# Shaping a minibinder against a Halobaculum protein

The target is a predicted DNA-binding protein from Halobaculum that contains a helix-turn-helix domain. The site spans one face of a helix, the neighboring strands and a loop.

Target sequence: MARARLNVTLPEDVWAGVVTRSHPDATLSVLSVLPTDRGGVALLALRGDDAPAIVRDIDTADGVEEVELQRAAEDVREAIVRVETTDPRLLLPLRDSRLPVEYPVEITDGTAGLTVAGSRDRLSTFATALETMGMSYTVEYVHDALDAEDLLTDGQRELLAAAIRAGYYDTPRETTLTELAEQQEIAKSTASERLHRAEGKVIKRFAEDTLDIDPGRSPLTPRRNG

Starting binder, 80 residues: SKRKKRFFDALELDNGKPFMLDINLEFSEENENKADVKVFIFSPEGDETFYTSVNEADFDSDDDAVEYIKEEVKEWLESR

A model of the two together, with the target as the first chain:
């Protein structure tokens, strides 16, 4: 199983793309989609400086059969609408690939942000379907079985958890390495080496994933997320 | 089949209370300028429906007609 984050560029003729490009301040958040014989029904939360104009543009767009205002939020810049569409461009490739998507799906300036989970075969089928439908995409990240394997060994995890619980990483420390090693019934040198390796793995993963810091790789080495 | 127009807009009362409007015009077959107006009014507290009528010939544009309808809605909301 893999979990992927994609940024999909909607074609110029897709109503969600047209509307969000015409309103660069706007966000359409797809809350749910129900497939139908003729396309789909989407529940959208939308936000923008001129929410009524966004609703009007959706209502008159090619591929939109009906718009139904469900509720205005506390701010007139927000609305919840039900949209019946014959062109649910992203729904069909997701359904055909049997890929569950994490909601909400946010669309801004013609780009949809998708988080999907499935086998590599289904992700590949989805990517091909997007290309066939004229939708370009970028991959922000993929976490697969190789990437989802235990970052830490069982011994590293157990020692790190014990260190955290004992206050080893607090300022000031509430325990010493010697005390931690005795509690774990290992040599102090073993505890030191095992913690250092665990710390290195966690810090490097956090730096790469959250801070976008390359842990010593060449600038020409491809990153998996992009 | 009667000619129809639909507009989405917002209005704000003098006290700052906001409303989203779904404005629906249905024109008479007998007089093409006369329309029955149905306004669905949405707020966080709930929904209401306001009815009026307009003669499209009284306005220079759809925008002018919509602003007139919005003023009618505002007066109605403030009076109830």

On the binder's first strand, R6 forms a salt bridge with target D59 and a hydrogen bond to the backbone of target V67, while F8 lies against the helix. Binder M20 covers target P52 and L69, and binder F42 also meets L69. In the target loop, V76 touches binder A10 and P18, and E74 touches binder P44.

All structures and changes in binding here come from calculation, not measurement. Each trial is compared with the parent, the best design so far.

## The central strands and their flanks

What happens with M20→I on the binder's second strand and F42→W on its third?

Prediction: The pair is disfavored by the calculation. Both original residues touch target L69, but the variant cannot be placed reliably, so its contacts are unknown. A branched isoleucine or a bulky tryptophan could fit poorly, and this trial cannot separate them.

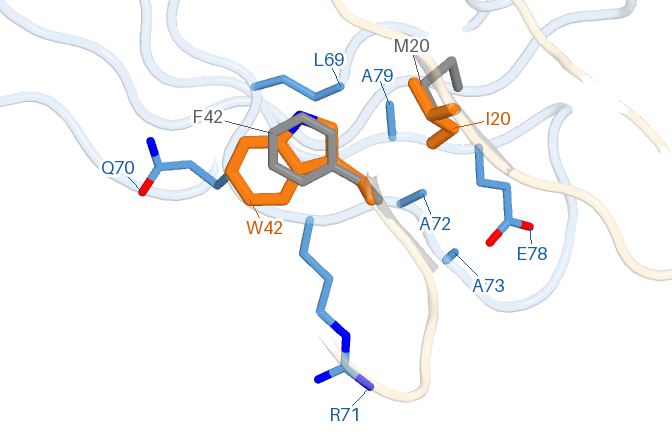
M20→I and F42→W laid onto the parent's pose, with old side chains in gray, new ones in orange and target residues, including L69, R71 and A72, in blue. Here and below, any dashes link polar atoms that lie close in one sampled model; some don't hold up in repeat predictions, and the text doesn't count them.

How does M20→F fare alone?

Prediction: Computed binding is about the same, and the parent stays. The ring keeps methionine's contacts with target P52 and L69 and adds A51 and A79. This nonpolar patch seems to accept phenylalanine without rewarding the extra contact.

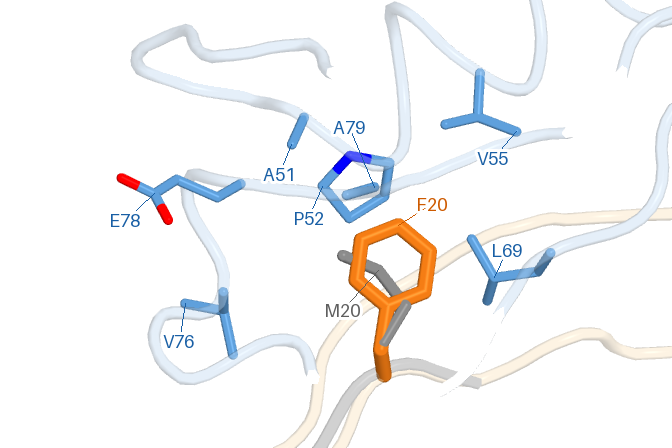
M20→F among target A51, P52, L69 and A79.

What follows from R6→L on the first strand with P44→E in the loop after the third?

Prediction: These swaps are expected to impair binding. No dependable pose emerges, leaving only chemistry as a guide. Leucine cannot make arginine's salt bridge to target D59, and glutamate may be repelled by target E74, which the proline touches.

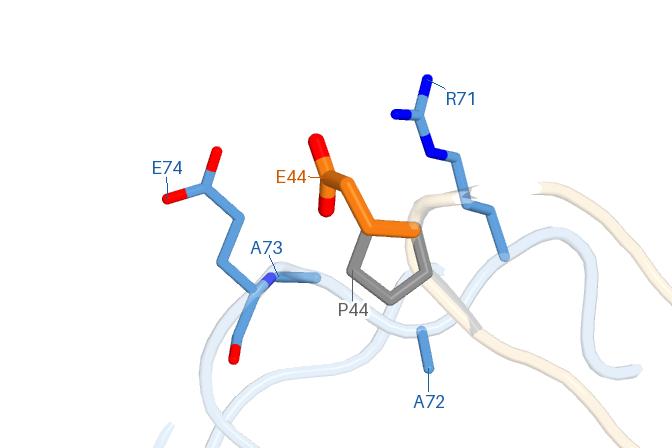
P44→E laid onto the parent's pose near target R71, A72, A73 and E74.

And R6→H together with F42→E?

Prediction: The calculation disfavors the combination, and its placement is uncertain. Histidine is shorter than arginine and mostly neutral, so it may lose the pairing with target D59. Glutamate would put a charge beside the nonpolar target L69. Either could be responsible.

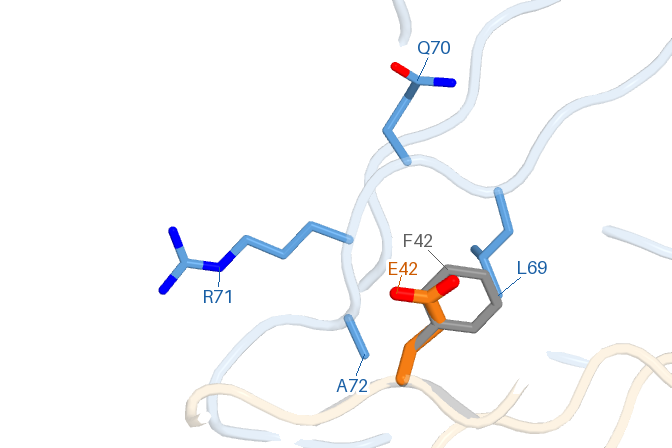
F42→E laid onto the parent's pose beside target L69, Q70, R71 and A72.

What does F42→T do by itself?

Prediction: Modelled binding hardly changes, so the swap is not kept. Threonine trades the ring's contact with target L69 for contacts with R71 and A72, suggesting that this position does not need an aromatic side chain.

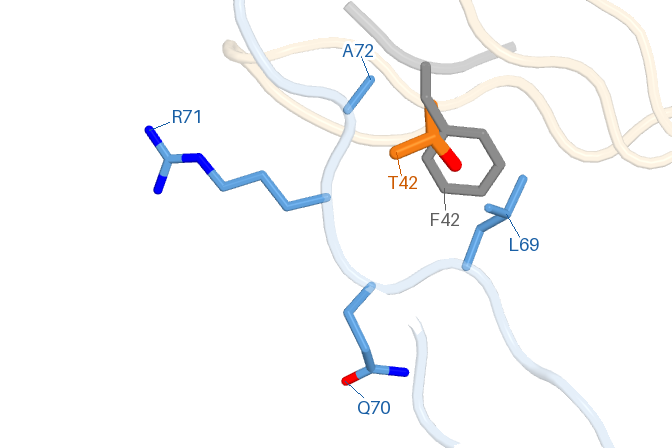
F42→T beside target L69, R71 and A72.

What about its third-strand neighbor, with S43→F?

Prediction: The calculation has no clear preference, and serine stays. Both residues only graze target A72, so the added bulk probably finds little to engage. Binder M20 gains a contact with target A51, to no evident benefit.

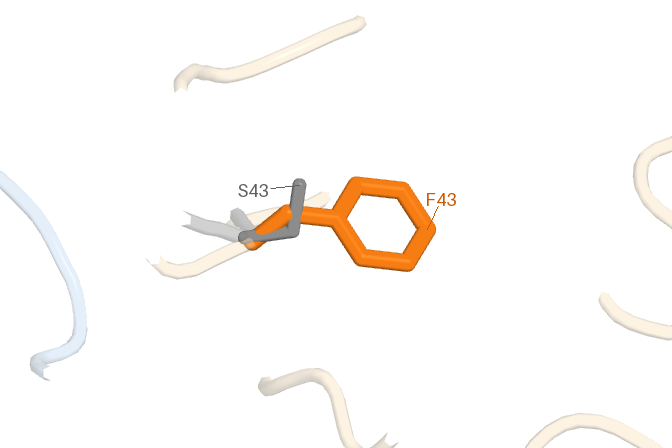
S43→F, with no target residue near enough to be drawn.

How do P18→K on the second strand and F42→V on the third fare together?

Prediction: They are predicted to improve binding greatly, and both enter the parent. K18 touches target V76, as proline does. V42 keeps target L69 while reaching R71 and A72. Binder M20 gains target A51 and A72, and binder P44 also gains A72. A compact valine may let the surfaces settle closer, and lysine may suit a strand better than proline, but neither can be credited alone.

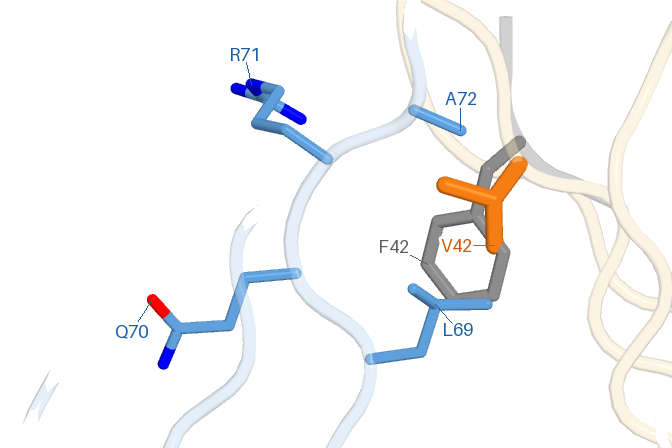
F42→V against target L69, R71 and A72.

On this parent, what is the effect of M20→W?

Prediction: The swap is strongly disfavored by the calculation. Tryptophan keeps methionine's contacts and adds target V55 and A79, but binder V42 loses target R71 and binder P44 loses target A72. Phenylalanine is tolerated in the earlier parent, so the larger ring may exceed the available room and displace its neighbors.

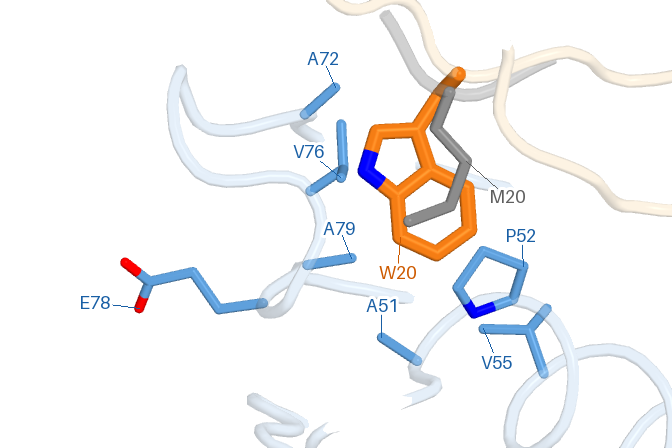
M20→W among target A51, P52, V55, A72, V76 and A79.

## The target loop and adjoining strand

What does K18→H do?

Prediction: It is expected to impair binding. Both side chains rest on target V76, so the contacts do not explain the difference. Lysine's positive charge may better suit a target loop that carries E74 and D75.

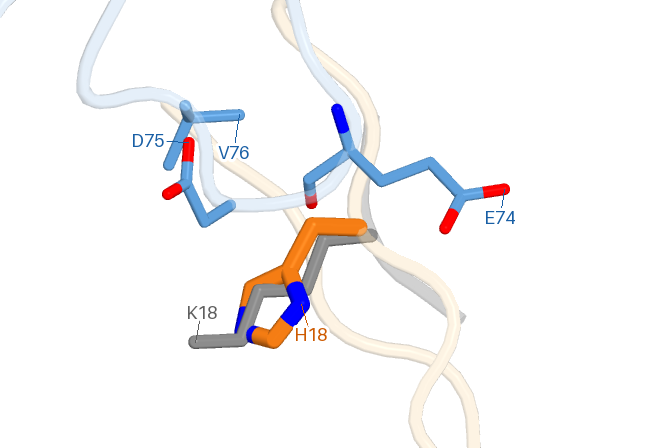
K18→H near target E74, D75 and V76.

What happens with P44→M in the binder's loop?

Prediction: The calculation strongly favors it, making this the new parent. Proline lies against target A72, A73 and E74. Methionine keeps the two alanines and adds backbone hydrogen bonds with target R71 and A72. Binder V42 loses target A72, while binder E45 no longer sits near the like-charged target E74. Removing proline frees a backbone NH and relaxes the loop, which may matter as much as the new side chain.

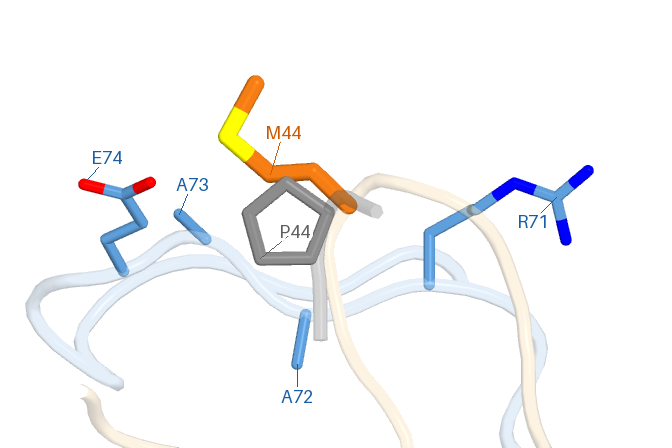
P44→M alongside target R71, A72, A73 and E74.

How does D47→K on the fourth strand fare?

Prediction: It is predicted to improve binding and is carried forward. Aspartate has no lasting contact with the target, whereas lysine forms a salt bridge with target E68. Longer reach and a complementary charge probably account for the gain.

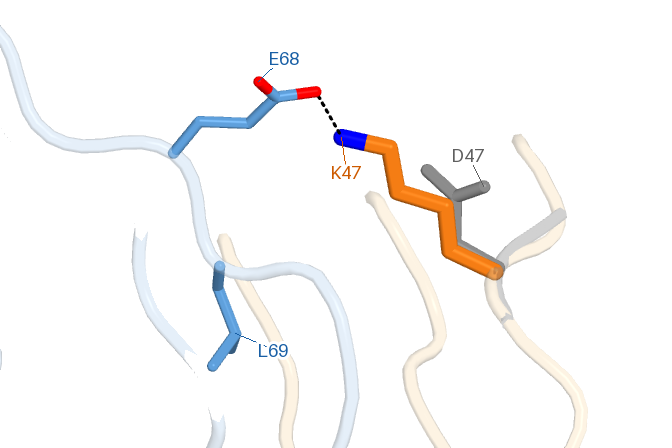
D47→K beside target E68 and L69.

## Across the binder's sheet

What is the effect of R6→K on the first strand?

Prediction: This swap is expected to impair binding severely. Arginine holds both target D59 and the backbone of V67, while lysine only brushes them. Binder F8 also shifts, losing target P52 and gaining V67, L69 and a backbone hydrogen bond with R56. Charge alone seems insufficient, probably because bridging both partners takes arginine's broad guanidinium group.

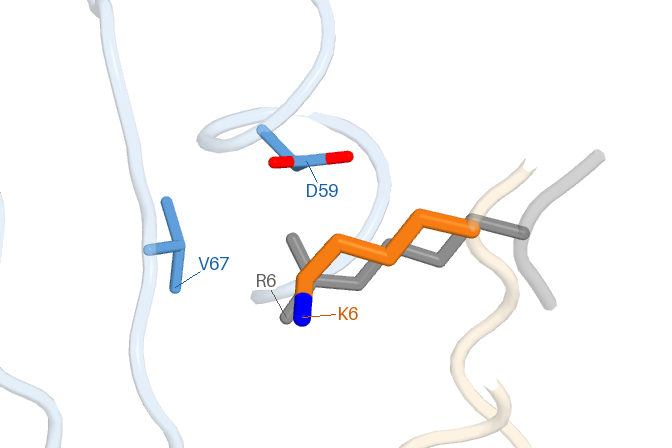
R6→K near target D59 and V67.

And M20→V on the second strand?

Prediction: The calculation strongly disfavors it. Valine still touches target P52, L69 and A72 but loses A51 and V76. It appears too short to span the patch that methionine covers.

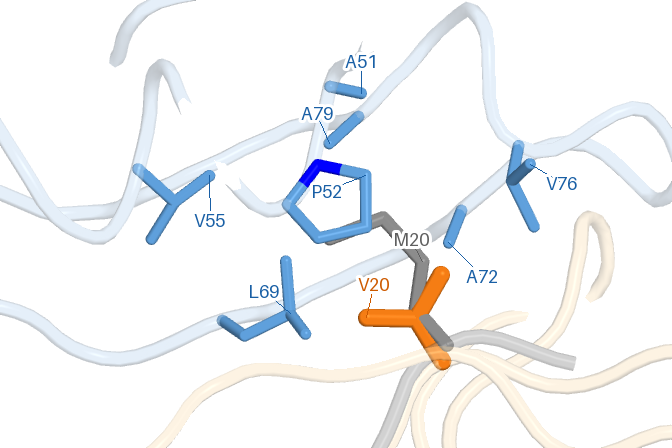
M20→V facing target A51, P52, L69, A72 and V76.

What comes of D22→M on the second strand with K47→L on the fourth?

Prediction: Together they are predicted to impair binding greatly. Position 22 merely exchanges a glancing contact with target L69 for one with V67. Leucine gives up the salt bridge to target E68, and binder R6 loses its hydrogen bond to target V67. Both losses plausibly matter, though each swap's share is unknown.

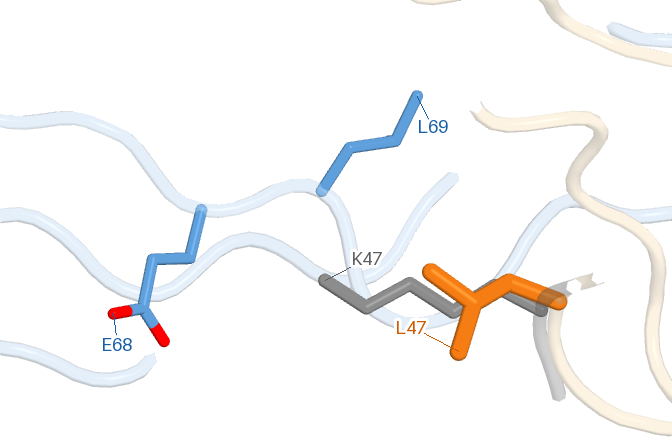
K47→L beside target E68 and L69.

What about F19→V with D22→S, both on the second strand?

Prediction: The pair is disfavored by the calculation. Before and after, position 19 only skims target V76, and position 22 target L69. However, binder R6 trades its hydrogen bond to target V67 for a salt bridge with E66, and binder F8 shifts from target P52 toward V67. Both variants that replace D22 lose that hydrogen bond, hinting that the aspartate helps position R6.

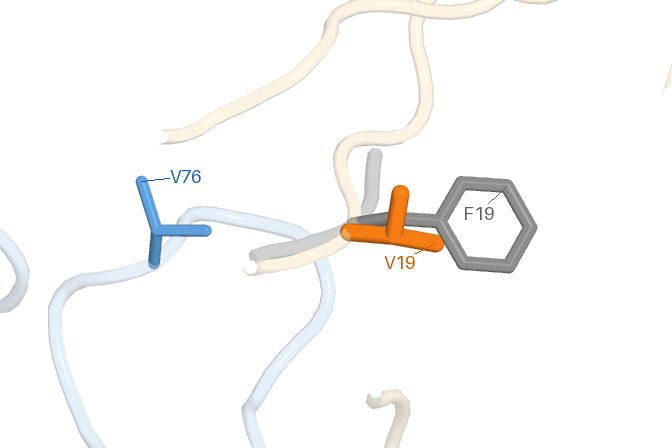
F19→V near target V76.

## The whole interface

The best design combines P18→K, F42→V, P44→M and D47→K, and is predicted to bind far better than the start, with a confidently modelled interface.

Final sequence: SKRKKRFFDALELDNGKKFMLDINLEFSEENENKADVKVFIVSMEGKETFYTSVNEADFDSDDDAVEYIKEEVKEWLESR

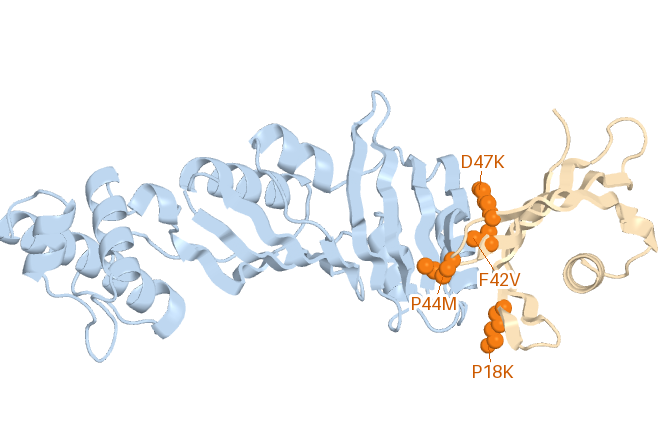
The final complex, with the target in pale blue, the binder in pale orange and the side chains that differ from the start as orange spheres.

The predictions favor a nonpolar center with polar contacts around it. Binder F8 covers the target helix, the long, flexible M20 spans target A51, P52, L69, A72 and V76, and the compact V42 meets target L69 and R71. Beside target V76, lysine is preferred to histidine at binder position 18.

Around this center, the calculation favors arginine at binder position 6 for target D59 and the V67 backbone, and lysine at 47 for target E68. It prefers methionine to proline at 44, where the backbones of binder S43 and M44 both hydrogen-bond to target A72.

The predictions argue against valine or tryptophan at binder position 20 and against even lysine at 6. Less certainly, since the evidence comes from paired swaps, they discourage replacing D22 or placing glutamate at 42 or 44.